# Minibinder substitutions against an Enterobacterales regulatory protein

The target is a regulatory protein from Enterobacterales, and the sequence used may be just one domain of it.

Target sequence: MMSNDSIINTTLIDMKFICERLGMTDKWIYKLIQDGRFPKPIKLGRSSKWKLSEVDQWLQDQIIASRGS

Starting binder, 94 residues: DEEEDFDSSELYEVALDVIEFADENADDSPALEDLGDAAKDLVLAKADYKAAGDGEGSEEDERALRRALKEFRKLLKKALKNDKKFAKFFKKRQ

The two are predicted to dock like this:
Amino acid sequence: MMSNDSIINTTLIDMKFICERLGMTDKWIYKLIQDGRFPKPIKLGRSSKWKLSEVDQWLQDQIIASRGS
Amino acid sequence: DEEEDFDSSELYEVALDVIEFADENADDSPALEDLGDAAKDLVLAKADYKAAGDGEGSEEDERALRRALKEFRKLLKKALKNDKKFAKFFKKRQ
């Protein structure tokens, strides 16, 4: 039996938000997903949502990889 | 090699373009919404199949991928017959 505290700090965003934040297209994001390089969506009915924290962590990881050589 | 040449490498690329097209046009058509959903499901099934292992997917992931391909093909053919805007878009791709 679990408390429901696991969802307390979950912010869900949609593809439009992701594209605007990252400067990328939805086609590009789904290509990354297909290749296993981007977090998969959470399906809520017909809507696809992502956790903001997962997308931000992904972006931080990309920045680190790009700068860390 | 146990995995046949999925003609489907083209379908995976088509699916990505369909996702973009359907997201721009789905409000006009439940059929395009369904097609876009099938394209997204195919992309996710491919990702799961790839993650299952190098060279071979698990049988469950392979079956899911085959089902997703079948459903996407079916809806793609339906959209090509019934939606002139989509048919024009698709022919421009080739």

The target's site includes a helical stretch bearing Asp26, Lys27, Tyr30, Lys31, Ile33, Gln34 and Asp35, along with Lys43 on a strand and Lys40, Pro41 and Arg46 in loops. The binder meets it with helices 1 and 2.

All structures and effects on binding described here are computed, not measured. Each mutant is made from, and compared with, the best design up to that point, called the parent. Substitutions always refer to the binder.

## p.Asp23Ser

This mutant is predicted to bind more tightly than the starting design. In helix 1, Asp23 holds a negative charge close to the target's Asp26, whereas serine forms a hydrogen bond with that residue. Exchanging repulsion for a neutral hydrogen-bond donor probably explains the gain. The mutant becomes the parent.

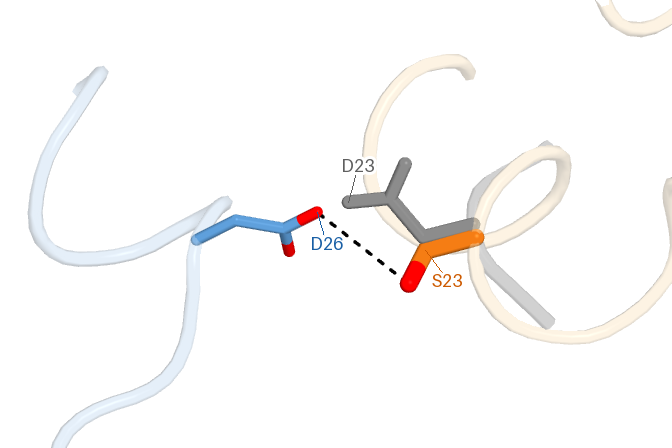
p.Asp23Ser by target Asp26, with the old binder laid onto the new pose, the old side chain gray, the new one orange and target residues blue. These views use one predicted model apiece and draw its polar contacts as dashes; some don't hold up in repeat predictions, and the text doesn't count them.

## p.Lys46Ile

Much weaker binding is predicted, with no reliable placement of the binder on the target. The parent's Lys46, in helix 2, only grazes the target's Gln34, so the contacts do not explain a drop this large. Lysine stays.

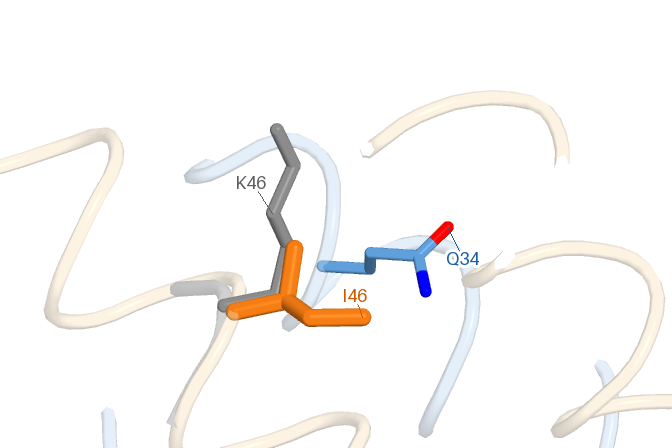
p.Lys46Ile near target Gln34, with the mutant laid onto the parent's pose.

## p.Leu44Trp

The mutant is predicted to bind more weakly and is set aside. Leu44 in helix 2 rests on the target's Pro41, while tryptophan also reaches the target's Ile33, Lys43 and Trp50. Elsewhere, binder Tyr12 gains a backbone hydrogen bond to target Gln34, and binder Lys50 meets target Asp35. These additions leave the loss unexplained, although the bulky ring may fit awkwardly.

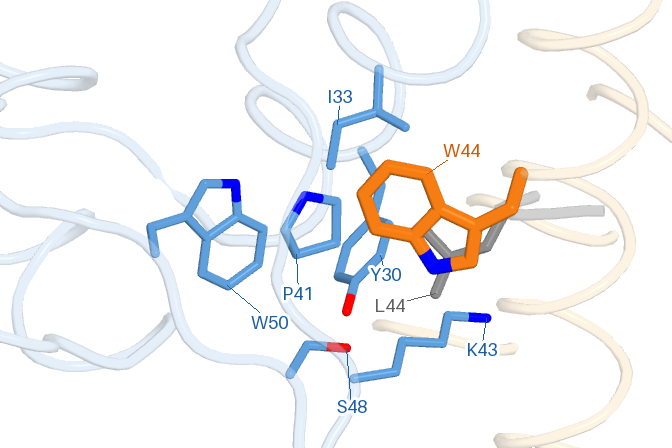
p.Leu44Trp among target Tyr30, Ile33, Pro41, Lys43 and Trp50.

## p.Ala26Gly

Predicted binding is essentially unchanged. Position 26 lies in a binder loop, and neither alanine nor glycine makes lasting contact with the target, so the methyl group seems to matter little. The parent is retained.

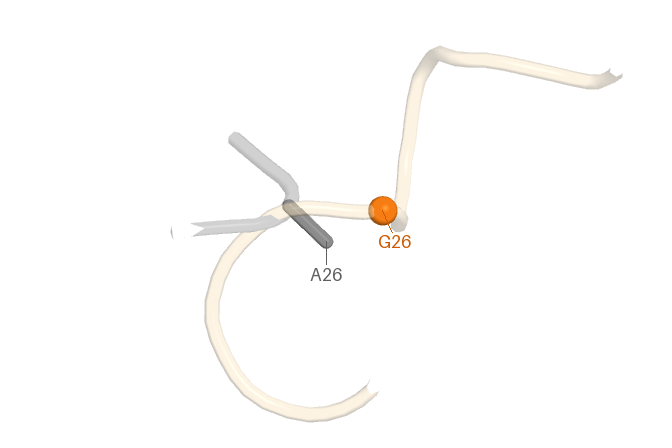
p.Ala26Gly, with no target residue near enough to be drawn.

## p.Tyr12Ala/p.Val43Ser

Together these substitutions are predicted to tighten binding. In helix 1, Tyr12 only brushes the target's Gln34, whereas Ala12 makes a backbone hydrogen bond to it. In helix 2, Ser43 keeps valine's contacts with the target's Tyr30 and Gln34 and adds a hydrogen bond to Gln34. The binder's Leu16, Leu44 and Lys50 also gain contact with the target's Gln34, Lys43 and Asp35, respectively.

Smaller side chains may let the helices settle around the glutamine, whose amide can both donate and accept hydrogen bonds. The two contributions cannot be separated here, and both substitutions are carried forward.

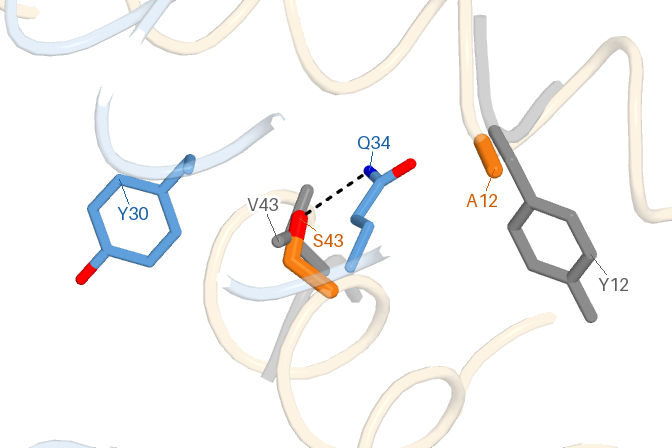
p.Tyr12Ala/p.Val43Ser beside target Tyr30 and Gln34.

## p.Ala12Ser/p.Val14Ala

This mutant is predicted to bind about as tightly as the parent and is not adopted. Ser12 preserves the hydrogen bond to the target's Gln34, as expected of a bond made through the backbone. Position 14, also in helix 1, stays off the interface. Binder Glu20 gains a salt bridge to target Lys27, without evident net benefit.

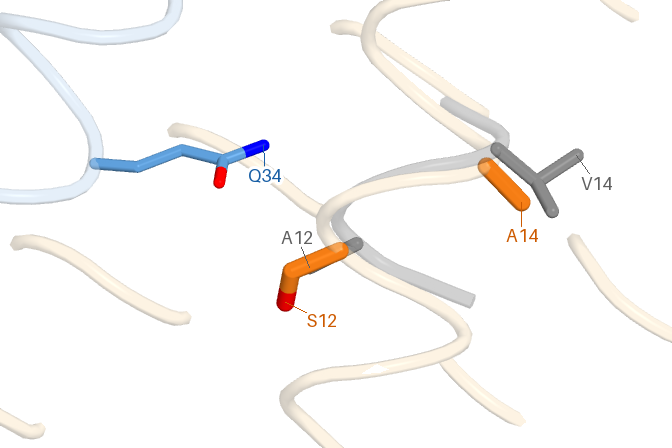
p.Ala12Ser/p.Val14Ala, with target Gln34.

## p.Leu16Phe

With phenylalanine here, the binder is predicted to bind more weakly. Both side chains lie against the target's Lys27, Tyr30, Lys31 and Gln34 from helix 1. However, the binder's Ala12 and Ser43 lose their hydrogen bonds to Gln34, and Ser43 leaves Tyr30. Binder Ala47 gains contact with Gln34, and binder Lys50 forms a salt bridge to target Asp35, but apparently neither compensates. The larger, rigid ring may wedge the neighboring contacts apart, and leucine is kept.

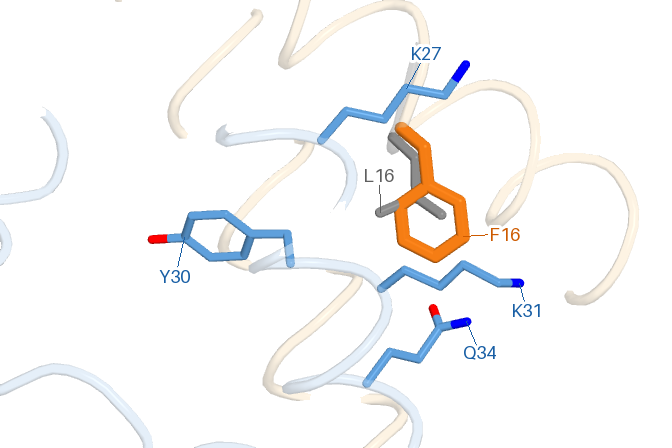
p.Leu16Phe against target Lys27, Tyr30, Lys31 and Gln34.

## p.Lys40Phe

Predicted binding is far weaker, and the mutant's position on the target is uncertain. The binder's Lys40, in helix 2, lies against the target's Tyr30. Its flexible carbon chain can cover an aromatic ring while leaving the charge in water, an arrangement that phenylalanine may be unable to replace. The parent stands.

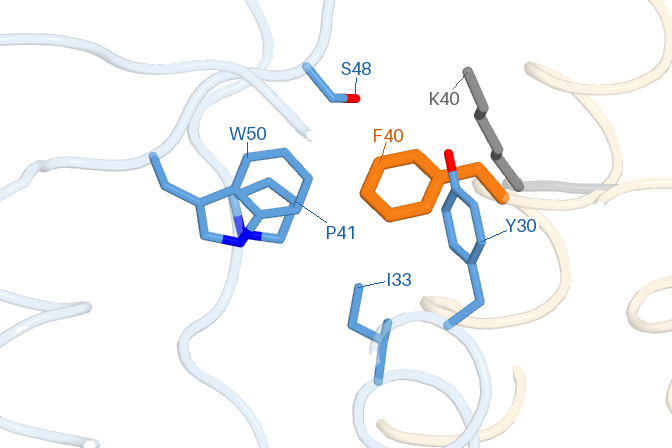
p.Lys40Phe near target Tyr30, Ile33, Pro41 and Trp50.

## p.Asp37Trp/p.Ala47Thr

This helix 2 pair is predicted to bind more weakly and is dropped. Trp37 leans on the target's Arg46 but gives up aspartate's salt bridge to it. Thr47 keeps alanine's contact with the target's Ile33, hydrogen-bonds to its backbone and reaches the target's Lys40.

Elsewhere, binder Glu20 pairs with target Lys27, and binder Lys50 trades its contact with target Asp35 for a hydrogen bond to the backbone of target Gln34, which binder Lys46 no longer touches. The lost charge pair is a plausible cost, but either substitution could be responsible.

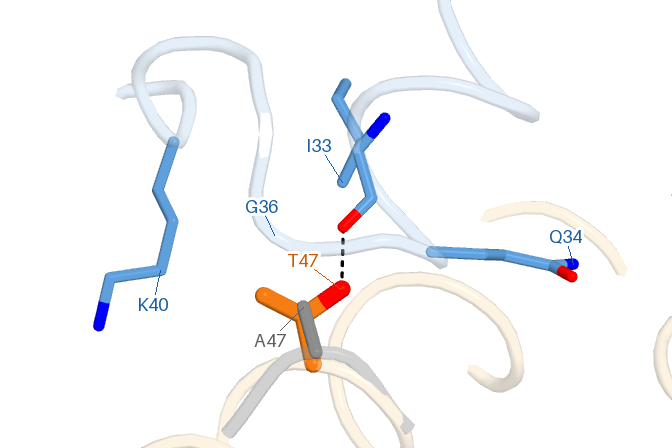
Close-up of p.Ala47Thr with target Ile33, Gln34, Gly36 and Lys40.

## p.Glu33Asp/p.Ser43Tyr

The prediction is for much weaker binding, with no dependable bound structure, so the parent remains. In its helix 2, Glu33 touches the target's Arg46, and Ser43 sits against the target's Tyr30 and Gln34, hydrogen-bonding to the latter. Tyrosine could well overfill that space, although the shorter acid at position 33 may also contribute.

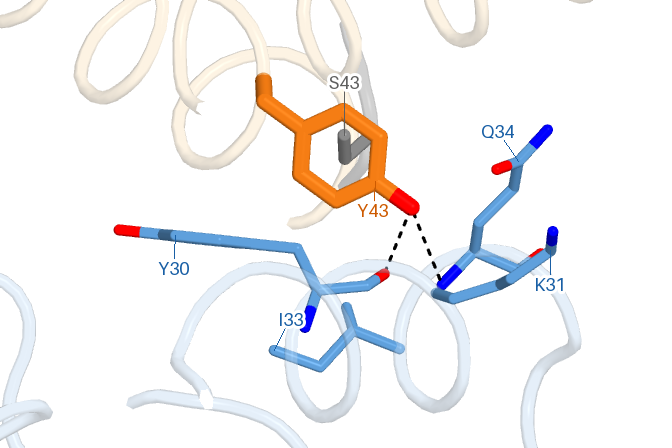
Close-up of p.Ser43Tyr with target Tyr30, Lys31, Ile33 and Gln34.

## p.Leu16Lys

This mutant is predicted to bind much more weakly, and how it would dock is unclear. Leucine offers a nonpolar surface to the target's Tyr30, Gln34, Lys27 and Lys31. A positive charge beside those target lysines is likely to be repelled and costly to bury. Leu16 is retained.

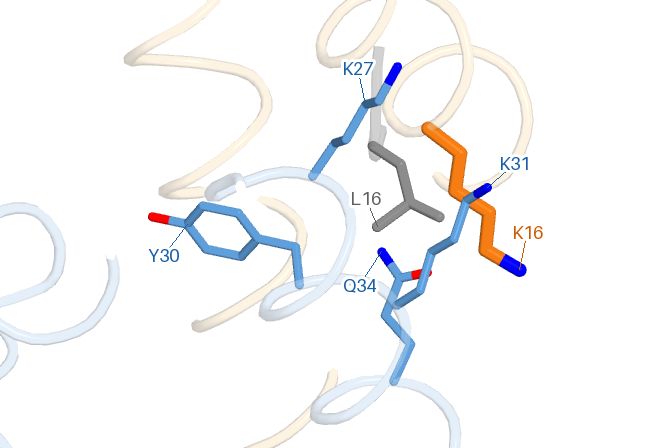
p.Leu16Lys among target Lys27, Tyr30, Lys31 and Gln34.

## p.Lys46Ile/p.Lys70Arg/p.Lys74Asn/p.Lys81Arg

The combination is predicted to bind more tightly and becomes the parent. Ile46 gives up lysine's contact with the target's Gln34, and the helix 3 positions 70, 74 and 81 stay clear of the target before and after. The gains appear elsewhere: binder Glu20 and Lys50 form salt bridges to target Lys27 and Asp35, the latter replacing a simple contact, and binder Ala47 meets Gln34.

The effect seems indirect and cannot be assigned to any one substitution. Since p.Lys46Ile alone is strongly unfavorable in an earlier parent, its effect may depend on the surrounding sequence.

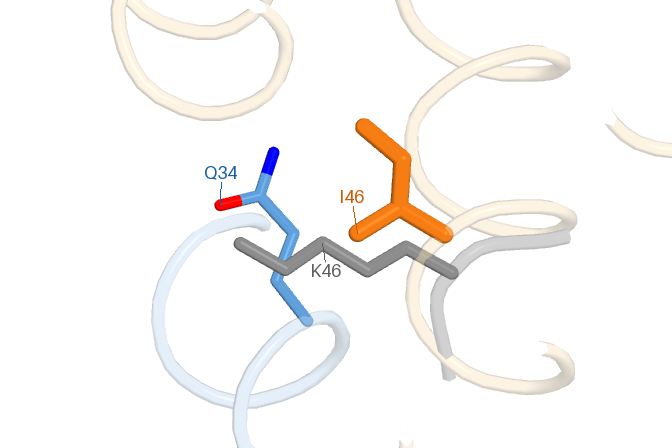
Close-up of p.Lys46Ile with target Gln34.

## p.Ala22Val/p.Asp61Ala

Binding is predicted to stay about the same, and the parent is kept. Neither position 22 in helix 1 nor position 61 in helix 3 engages the target in either design. Binder Ile46 picks up a contact with target Gln34 as binder Ala47 loses its own, which may be an even exchange.

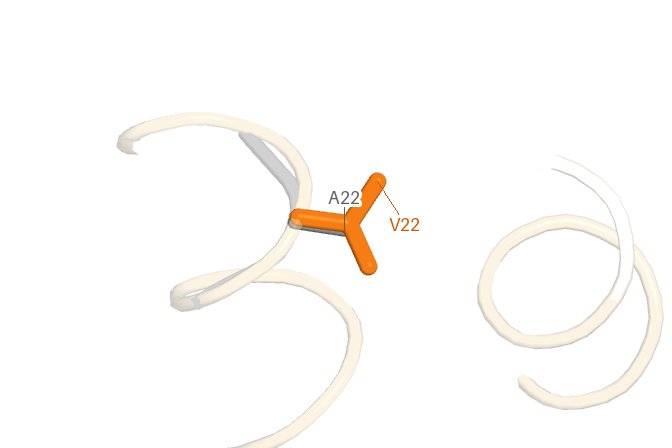
Close-up of p.Ala22Val, with no target residue close enough to show.

## p.Leu16Met/p.Glu20Leu/p.Asp37Asn/p.Ala47Ser

Far weaker binding is predicted, and the model cannot settle on a trustworthy complex. The mutant loses the charges that pair Glu20 and Asp37 with the target's Lys27 and Arg46. It also alters the nonpolar residues Leu16, which covers the patch around target Tyr30, and Ala47, which adjoins target Ile33 and Gln34. Any of these could contribute, and none is carried forward.

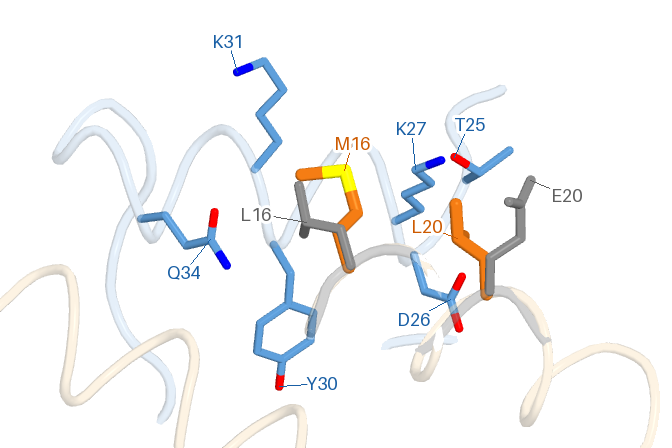
Close-up of p.Leu16Met/p.Glu20Leu near target Asp26, Lys27, Tyr30, Lys31 and Gln34, with the mutant laid onto the parent's pose.

## p.Glu33Gln/p.Asp48Glu

The mutant is predicted to bind more weakly and is discarded. In this parent, position 33 of helix 2 has no persistent target contact, and glutamine adds none. Glu48 keeps aspartate's salt bridge to the target's Lys40 and also lies against it. These contacts do not account for the result, though removing a negative charge could lessen attraction to this largely basic site.

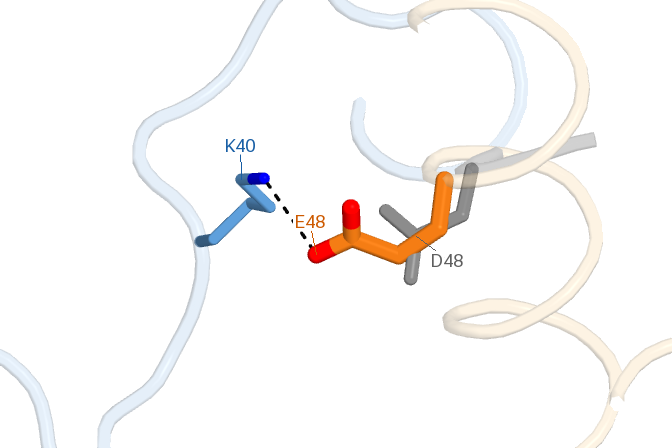
Close-up of p.Asp48Glu with target Lys40.

## p.Lys50Leu

Leucine at this helix 2 position is predicted to weaken binding. The binder's Lys50 forms a salt bridge with the target's Asp35 and a hydrogen bond to the backbone of the target's Gln34. Leucine merely touches Asp35, and binder Ala47 loses contact with Gln34. This polar spot probably needs a charged donor, and lysine stays.

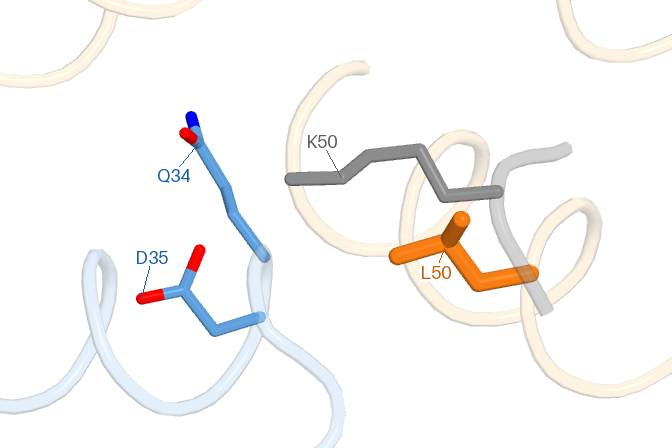
p.Lys50Leu beside target Gln34 and Asp35.

## p.Ser43Ala

This mutant is predicted to bind far more weakly and is not kept. Alanine still touches the target's Gln34 but lacks serine's hydrogen bond to it. The binder shifts, losing the backbone hydrogen bond from its Ala12 to Gln34 and the salt bridges from its Asp34 and Lys50 to the target's Arg46 and Asp35. In this parent, the hydroxyl appears to help hold the wider interface in register.

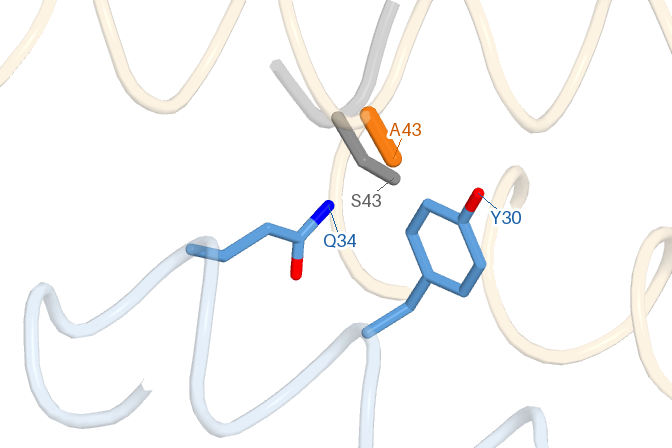
p.Ser43Ala beside target Tyr30 and Gln34.

## p.Ala15Met/p.Ala47Leu

Predicted binding weakens sharply, leaving the parent in place. Position 15 in helix 1 only skims the target's Gln34 with either residue. Ala47 fits against the target's Ile33 and Gln34, whereas leucine makes just glancing contact with the target's Ile33, Gly36 and Lys40. Salt bridges are lost from binder Asp34 and Asp37 to target Arg46, and from binder Lys50 to target Asp35. Leucine may prop helix 2 away from the surface, though a role for methionine cannot be excluded.

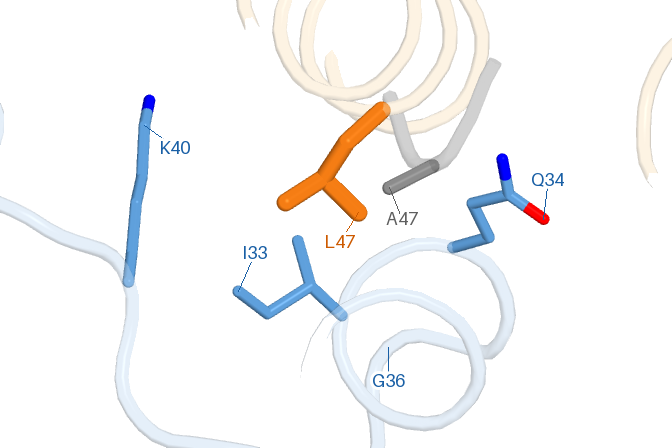
Close-up of p.Ala47Leu with target Ile33, Gln34, Gly36 and Lys40.

## p.Ser43Asp

With aspartate, the binder is predicted to bind much more weakly, and serine is retained. Asp43 keeps the hydrogen bond to the target's Gln34 and adds contact with the target's Tyr30. Yet binder Leu44 leaves target Lys43, and binder Lys50 loses its salt bridge to target Asp35. A hydrogen bond alone seems insufficient, perhaps because a carboxylate is costly to enclose here.

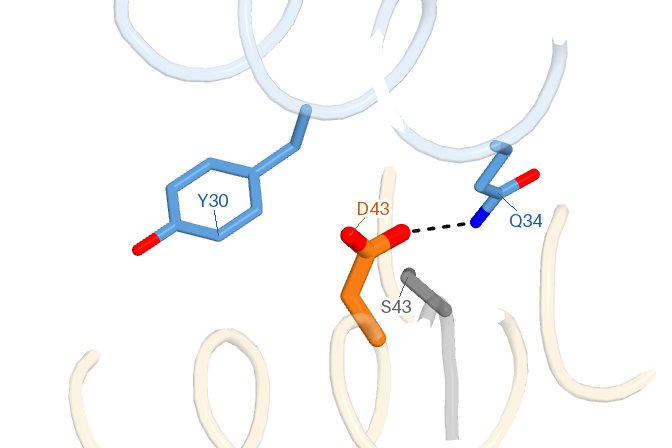
p.Ser43Asp against target Tyr30 and Gln34.

## The resulting design

The best design overall is p.Tyr12Ala/p.Asp23Ser/p.Val43Ser/p.Lys46Ile/p.Lys70Arg/p.Lys74Asn/p.Lys81Arg. It is predicted to bind much more tightly than the starting binder, and its interface is modelled with confidence.

Final sequence: DEEEDFDSSELAEVALDVIEFASENADDSPALEDLGDAAKDLSLAIADYKAAGDGEGSEEDERALRRALREFRNLLKKALRNDKKFAKFFKKRQ

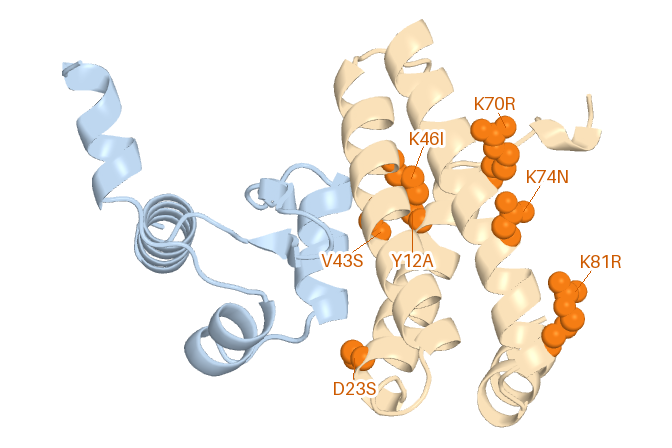
The whole final complex, with the target pale blue, the binder pale orange and side chains that differ from the start as orange spheres.

## What the predictions favor

The interface centers on the target's Tyr30 and Gln34. The predictions favor a medium-sized aliphatic residue at binder position 16, with Leu16, Ile19 and the carbon chain of Lys40 covering Tyr30. Around Gln34, they favor a small, neutral hydrogen-bonding residue at position 43, with serine the best tried. Alanine or serine serves at position 12. Leucine is preferred to tryptophan at 44, and alanine appears to suit 47, although that position is only varied alongside others.

Around this center, the favored design complements the target's charges. Binder Asp17 and Glu20 face target Lys27, binder Asp34 and Asp37 face target Arg46, binder Asp41 faces target Lys43, and binder Asp48 faces target Lys40. The target's acids are best met by donors, with binder Ser23 at Asp26 and binder Lys50 at Asp35.

The predictions disfavor an acid at binder position 23 or 43, lysine at 16, aromatic rings at 16, 40 or 44, and removal of the polar group at 43 or 50. Extra contacts are not enough in themselves: this site appears to reward a close fit that keeps its hydrogen bonds and charge pairs aligned.